# Reshaping a minibinder against the ATP synthase delta subunit

The binder covers a mostly helical surface on the delta subunit of bacterial ATP synthase. Leucines, an alanine and a valine give this surface a nonpolar stretch, with charged and amide side chains alongside. The 67-residue minibinder meets it with its first and fourth helices.

Target sequence: MAATGRRYAQAAFELAKEHNSLDIWEESLTTASEVLSDPDVLAFLDAPQVTDNAKLDGIATLLPSIDVLVRNTVSLMTVNHDVTKFVDMYRLFGEMADEYRGIARAEVTTAVPLDDAQRDKLALGLASMVGRSEVKITENINPEIIGGVEAKIGDHLIDGSTRTQLNLMRDSLAERPVD

Starting binder: SKINLFIEARKAYREDPKSAKEIAEIIKYYVGPSEEEYEKLKNYDEDDDESIILFIKMLQKLLAKLK

Here is the predicted structure of the unmutated complex.
């Protein structure tokens, strides 16, 4: 659905790959995300009563140190009246970069929050299971889940109902008996 | 000026796809796309994601060239 944000993200990702600059892009986009998270900044850039020249000058003032292609992305989105799509673009760029680097993303649902040690151990177990270098976990809490834990990685759904998956998740969590 | 050329290049993307041939010439002069890319820019299709993505990429390169 967020086709506009995706188009900008895809173009940005292709530029980053062509210039071997994914790290620079991620650093600059994070800086831009922080600046654009200010609702007054976003409202100024989105305002129809503000001229394009004023908006571009504002961007140059607010983001003077980021990579020039990244600043041009923000500028292009702004004059195209798409700056409100930056959040989607930033998220989608990150997903593209992670996939390129072999980092899988997992949505993990548990009945109770995981502590940091449990989260790290589960991430390592999931990475091994799916053959990836790393897994990033997004945690959701649902006290009513059956089986105590679910994980979704790409097209795979991993739950507590299969013996292998249950044993992996139990071993990952049970090795933390210290309180 | 750089800002004027950037604003004109934007028009083909969002406001007037018929101007895409003129903007493709500006991109050709300043960015120097491949022949294949140039033909795709001239034949801009506002309903084709690949066409739109290429145009966005080239506009960003154009802005970088125009300092």
């Amino acid at each position: 659905m967020a086709a506009t944000g995706r188009r900008y993200a895809q173009a940005a990702f292709e530029l980053a790959k062509e210039h071997n600059s994914l790290d620079i892009w991620e650093e600059s986009l994070t800086t831009a995300s922080e600046v654009l998270s200010d609702p007054d900044v976003l409202a100024f850039l989105d305002a129809p009563q503000v001229t394009d020249n004023a908006k571009l000058d504002g961007i140059a003032t607010l983001l003077p140190s980021i990579d020039v292609l990244v600043r041009n992305t923000v500028s292009l989105m702004t004059v195209n009246h798409d700056v409100t799509k930056f959040v989607d673009m930033y998220r989608l760029f990150g997903e593209m970069a992670d996939e390129y680097r072999g980092i899988a993303r997992a949505e993990v649902t548990t009945a109770v929050p995981l502590d940091d040690a449990q989260r790290d151990k589960l991430a390592l177990g999931l990475a091994s299971m799916v053959g990836r270098s790393e897994v990033k976990i997004t945690e959701n809490i649902n006290p009513e889940i059956i089986g105590g834990v679910e994980a979704k990685i790409g097209d795979h759904l991993i739950d507590g109902s299969t013996r292998t998956q249950l044993n992996l998740m139990r071993d990952s969590l049970a090795e933390r008996p210290v309180d | 000026s750089k800002i004027n050329l950037f604003i004109e290049a934007r028009k083909a993307y969002r406001e007037d796809p018929k101007s895409a041939k003129e903007i493709a010439e500006i991109i050709k002069y300043y960015v120097g796309p491949s022949e294949e890319e140039y033909e795709k820019l001239k034949n801009y299709d506002e309903d084709d994601d690949e066409s739109i993505i290429l145009f966005i990429k080239m506009l960003q390169k154009l802005l970088a060239k125009l300092k």

Nothing here has been measured at the bench: all structures and all effects on binding are computed predictions.

## Helix 1 beside target V79 and N80

The first mutant carries R10->V. In the starting binder, R10 forms a salt bridge with target D52, hydrogen-bonds to the backbone of V79 and rests against N80.

The change is predicted to boost binding greatly, and this mutant becomes the best design so far. V10 sits against target L76, V79 and N80. Nearby, binder N4 gains a hydrogen bond to target N53 and binder I7 reaches target D52 and L56, while binder F6 loses target L56, S75 and V79. A compact nonpolar side chain probably lets the helix settle differently, outweighing the lost salt bridge.

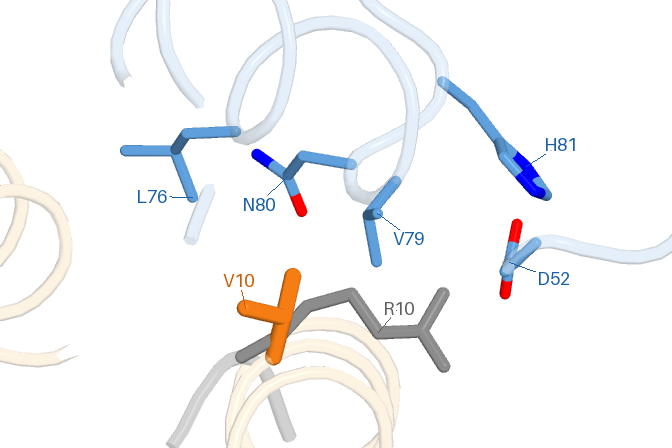
R10->V near target D52, L76, V79 and N80, with the old side chain gray, the new one orange and target residues blue. Dashes in these pictures mark polar contacts in a single prediction; the description keeps to bonds found in a majority of the models.

## Helix 4 and the surface around target N72 and L76

With V10 in place, the next change is L63->R, replacing a leucine that lies against target N72.

This mutant is a far poorer predicted binder and is set aside. The calculation cannot place it reliably on the target, so its contacts are unknown. A long, charged side chain may be hard to accommodate where the leucine fits.

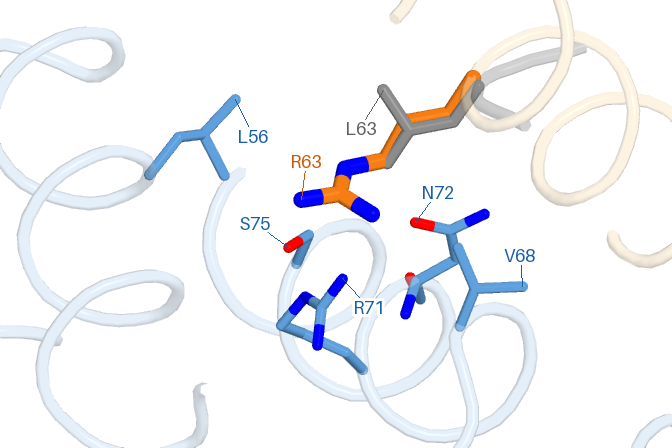
L63->R, overlaid on the earlier design's pose, near target L56, R71, N72 and S75.

Three changes come together next: K11->I, I53->T and Q60->M. Binder K11 only grazes target D52, and binder I53 touches target R7, Q10 and A11. Binder Q60 lies among target L15, T73 and L76, with a hydrogen bond to T73 and a backbone hydrogen bond to N72.

The calculation favors the combination, and all three changes are carried forward. I11 remains marginal, and T53 gives up target R7. M60 loses the hydrogen bond to T73 but keeps the other contacts and adds target A11. Methionine plausibly suits these largely nonpolar surroundings better than glutamine, although no single change can take the credit.

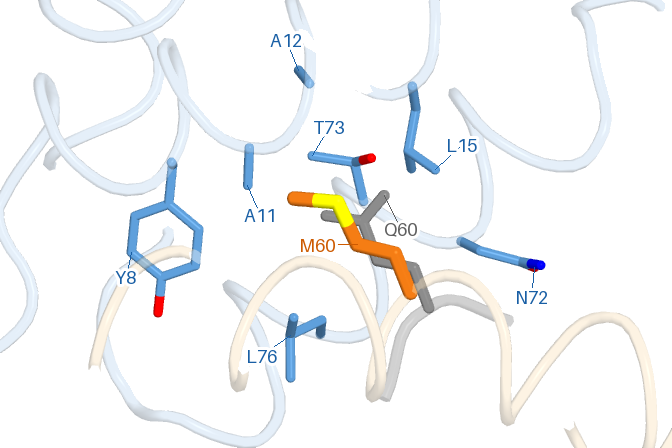
Q60->M among target A11, L15, N72, T73 and L76.

The following mutant combines V10->L, L41->F and M60->I. Binder V10 touches target L76, V79 and N80, and binder M60 touches target A11, L15, T73 and L76. L41, in binder helix 3, makes no lasting contact.

By the score, the result is far inferior, and it is dropped. L10 retains only target V79, F41 stays off the interface, and I60 exchanges target A11 for L69. Binder I7 also loses target N53. Leucine may be too bulky for position 10, but this mutant alone cannot separate the effects.

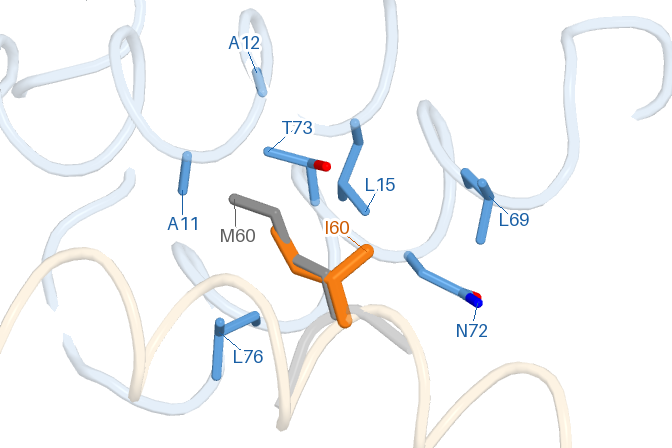
M60->I beside target A11, L15, L69, T73 and L76.

M60->Y puts an aromatic ring in place of the methionine lying between target A11, L15, T73 and L76.

Predicted binding is much worse, so the methionine stays. No dependable bound arrangement emerges. One reasonable inference is that the broad, rigid ring cannot fit a space that a flexible chain can.

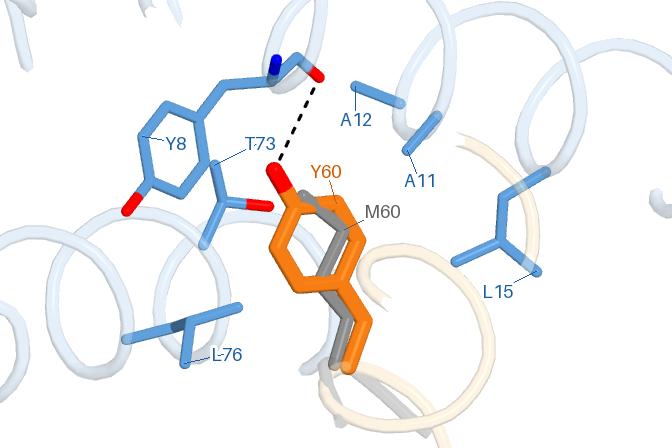
M60->Y among target Y8, A11, A12, L15, T73 and L76.

## The polar borders at target H81 and E18

In binder helix 1, R14->M replaces an arginine that hydrogen-bonds to the backbone of target V79 and leans on N80 and H81. Its own backbone also bonds to that of target M1.

The change is strongly disfavored by the calculation and is not kept. M14 touches target M1 and N80, without the hydrogen bonds or the H81 contact. Methionine's side chain cannot donate a hydrogen bond, so arginine's far-reaching polar tip is probably what is missed.

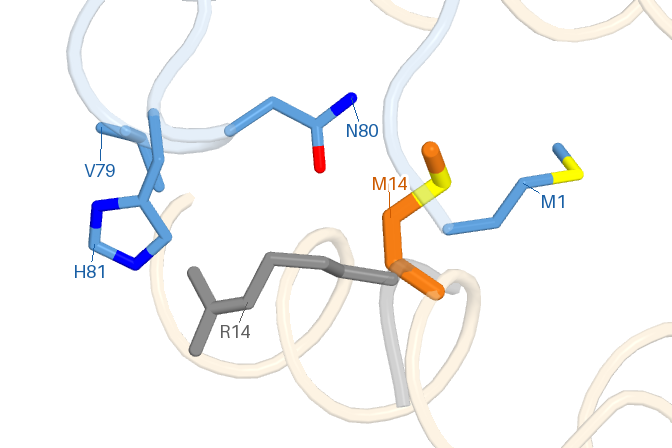
R14->M next to target M1, V79, N80 and H81.

On binder helix 4, K57->T shortens a lysine that touches target A11 and L15 and forms salt bridges with E14 and E18.

This is predicted to diminish binding sharply, and the lysine is retained. T57 contacts only target L15. It is tempting to blame the missing salt bridges, but threonine also offers less nonpolar surface and loses target A11, so poorer packing may matter more than charge.

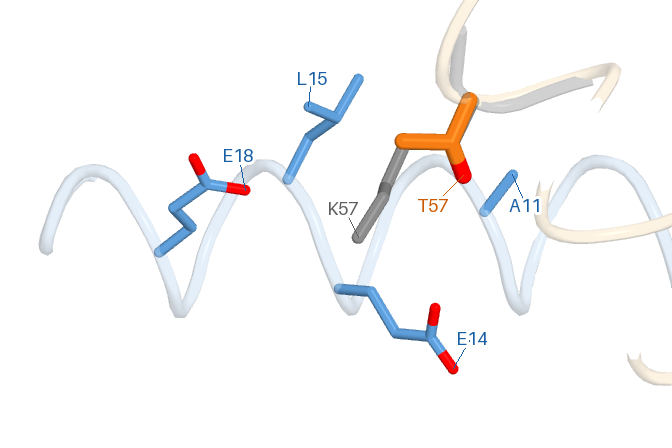
K57->T facing target A11, E14, L15 and E18.

## Helix 4 from target L15 to R7

M60->I now appears alone. In the best design so far, the methionine still meets target A11, L15, T73 and L76.

The mutant is a better predicted binder and becomes the best design so far. I60 trades target A11 for L69, keeping L15, T73, L76 and the backbone hydrogen bond to N72. Its branched, less flexible side chain may fill the site with less loss of freedom. This also points to V10->L or L41->F as the likely liability in the earlier combination.

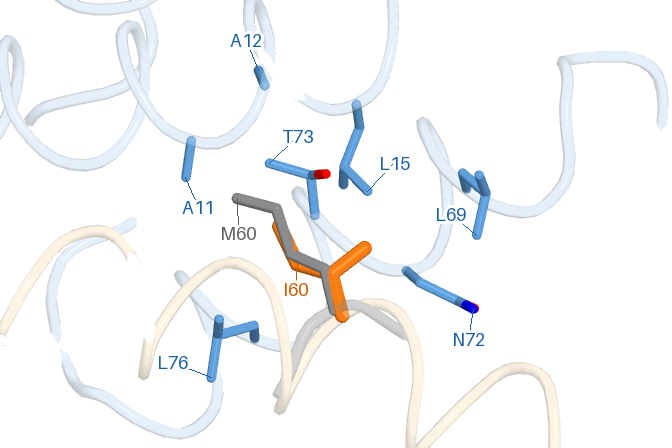
M60->I as a single change, among target A11, L15, L69, T73 and L76.

Next come S1->D, E25->K and T53->I. Binder S1 and E25 have no persistent partners on the target, while T53 rests on target Q10 and A11.

Predicted binding is essentially unchanged, and none of the three is adopted. D1 and K25 remain out of steady contact, and I53 regains target R7. The added contact brings no evident benefit in this company, suggesting that position 53 accepts either side chain.

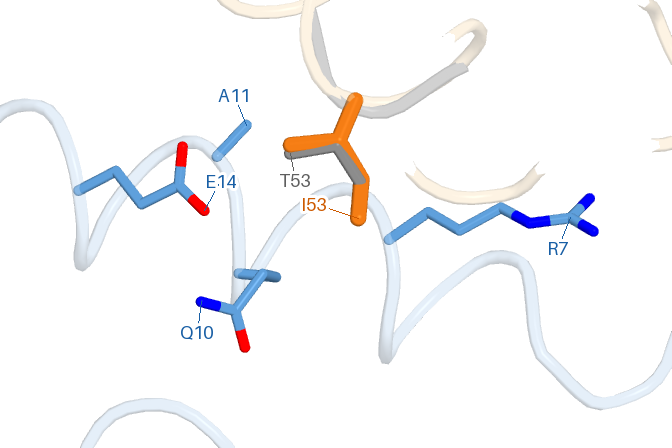
T53->I alongside target R7, Q10, A11 and E14.

D49->N removes the charge from a binder aspartate that forms a salt bridge with target R7.

The calculation has no real preference, so D49 stays. N49 still lies against target R7, and binder T53 picks up a hydrogen bond to that arginine. The new bond may compensate, or the salt bridge may be worth little in competition with water.

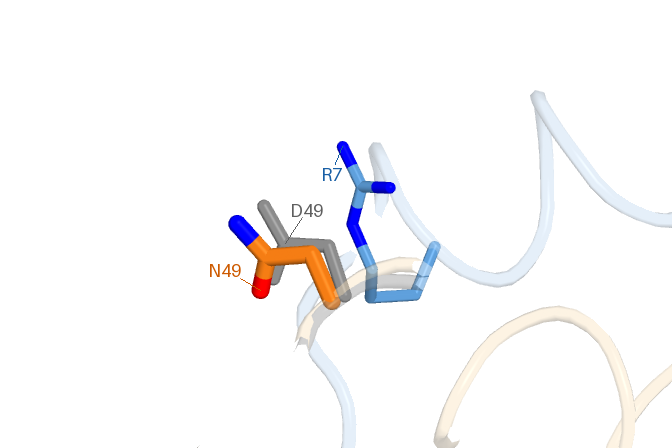
D49->N beside target R7.

Another mutant joins Y13->F, I52->E and K57->F. Binder Y13 just brushes target N80, and binder I52 touches target R7. Binder K57 lies over target L15 and pairs with E14 and E18.

It is neither superior nor inferior by the score, and the best design so far stands. F13 meets target M1, E52 meets target M1, A3 and R7, and F57 covers target E14 and L15. New packing may offset the lost salt bridges, though gains and losses among the three changes could also cancel.

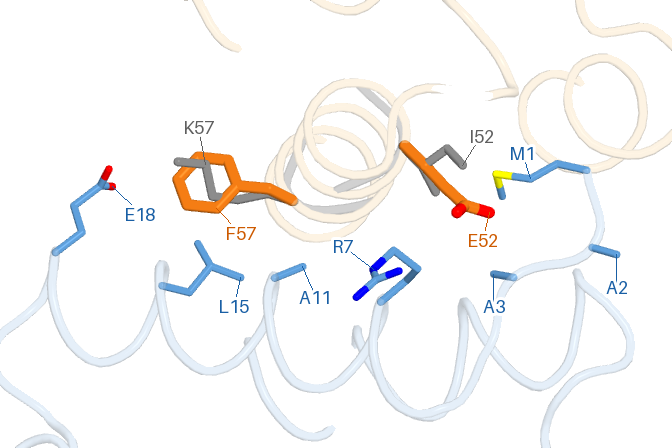
K57->F and I52->E with target M1, A3, R7, L15 and E18.

K57->V alters that lysine alone, again starting from its contacts with target E14, L15 and E18.

The mutant is predicted to bind about equally well and is not carried forward. V57 makes no salt bridges but nestles against target A11 and L15, so the charge appears dispensable. Valine resembles threonine with a methyl in place of the hydroxyl, which may explain their different outcomes. The comparison is imperfect, since threonine is tested alongside binder M60 and valine alongside I60.

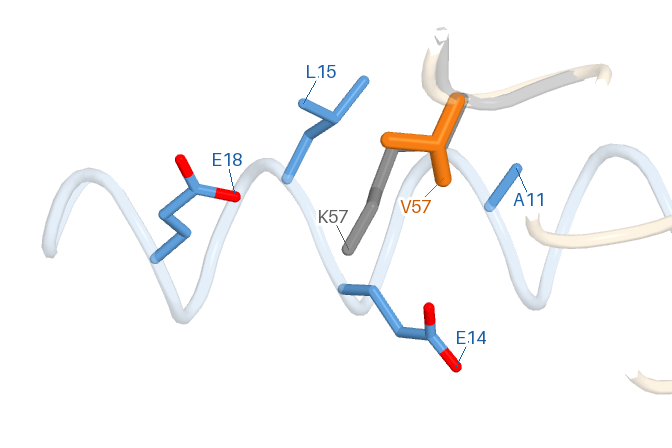
K57->V facing target A11, E14, L15 and E18.

## Both helices around target L76 to H81

R14->K keeps the positive charge of the binder arginine, which bonds to the backbone of target V79 and touches N80 and H81.

The lysine mutant is predicted to bind worse, so arginine remains. K14 hydrogen-bonds to the backbone of target N80 and makes a backbone bond with M1, but loses V79 and H81. Methionine loses the same partners, suggesting that arginine's reach and flat guanidinium group matter beyond charge alone.

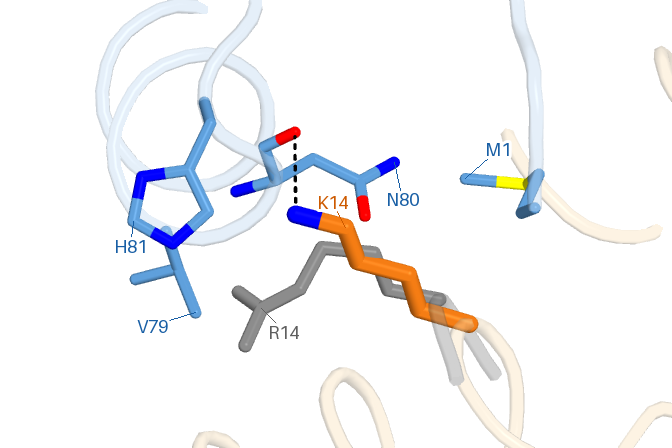
R14->K near target M1, V79, N80 and H81.

R14->K is then combined with T53->I and L59->F. Binder R14 contacts target V79, N80 and H81, binder T53 contacts target Q10 and A11, and binder L59 contacts target L76.

The score is about level with the best design so far, which is kept. K14 hydrogen-bonds to target N80, I53 adds target R7, and F59 stays on target L76. Binder I3 and F55 gain contacts, while binder V10 loses target N80 and binder I60 loses target L76. The two accompanying changes seem to offset the cost of lysine, though their shares are unknown.

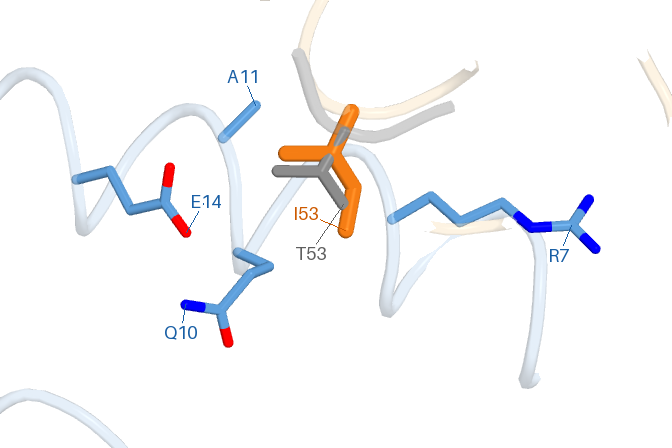
T53->I within this combination, near target R7, Q10, A11 and E14.

I7->A, Y13->R and I60->V make up the next mutant. Binder I7 spans target D52, N53, L56 and V79, and binder Y13 skims target N80. Binder I60 sits among target L15, L69, T73 and L76.

The calculation heavily disfavors this set, and it is discarded. A7 scarcely reaches target D52, R13 finds no stable partner, and V60 loses target L76 while settling against N72. Trimming two nonpolar side chains probably leaves the interface underfilled, but the loss cannot be assigned to one change.

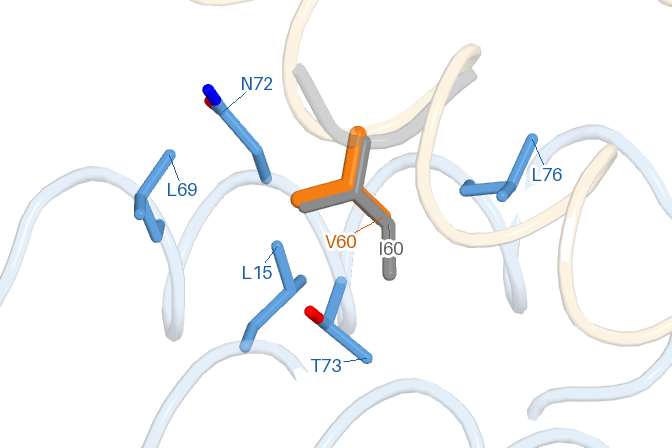
I60->V among target L15, L69, N72, T73 and L76.

## The interface as a whole

The best design overall carries R10->V, K11->I, I53->T and Q60->I. It is a far better predicted binder than the start, and its interface is modelled with confidence.

Final binder: SKINLFIEAVIAYREDPKSAKEIAEIIKYYVGPSEEEYEKLKNYDEDDDESITLFIKMLIKLLAKLK

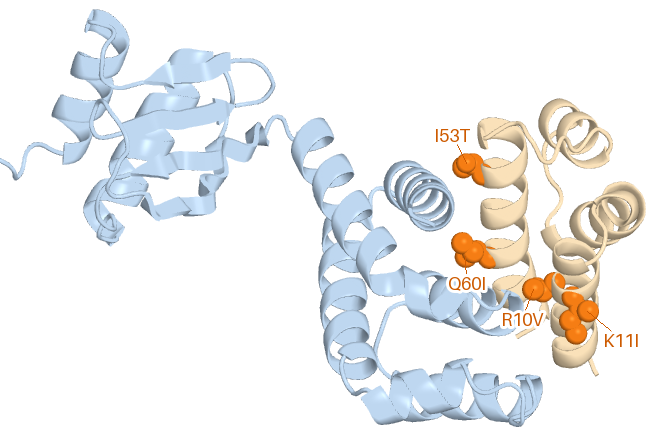
The final complex, with the target pale blue, the binder pale orange and side chains that differ from the start as orange spheres.

On binder helix 1, the predictions favor a compact valine at position 10 against target L76, V79 and N80, and arginine at 14 reaching the V79 backbone and H81. Binder I7 supplies broad packing nearby, although its contribution is not isolated.

On binder helix 4, they favor isoleucine at 60 among target L15, L69, T73 and L76, and leucine over arginine at 63. Binder I56 and L59 extend this nonpolar face. There is more latitude toward the target's charged residues: binder position 49 accepts aspartate or asparagine, 57 accepts lysine or valine, and 53 appears to accept threonine or isoleucine.

The predictions argue against arginine at binder positions 10 and 63, tyrosine at 60, threonine at 57, and methionine or lysine at 14. Combined changes also suggest caution about enlarging V10 or shrinking I7 and I60. Overall, they favor closely fitted aliphatic side chains on the target's nonpolar stretch, with a well-placed arginine at its edge.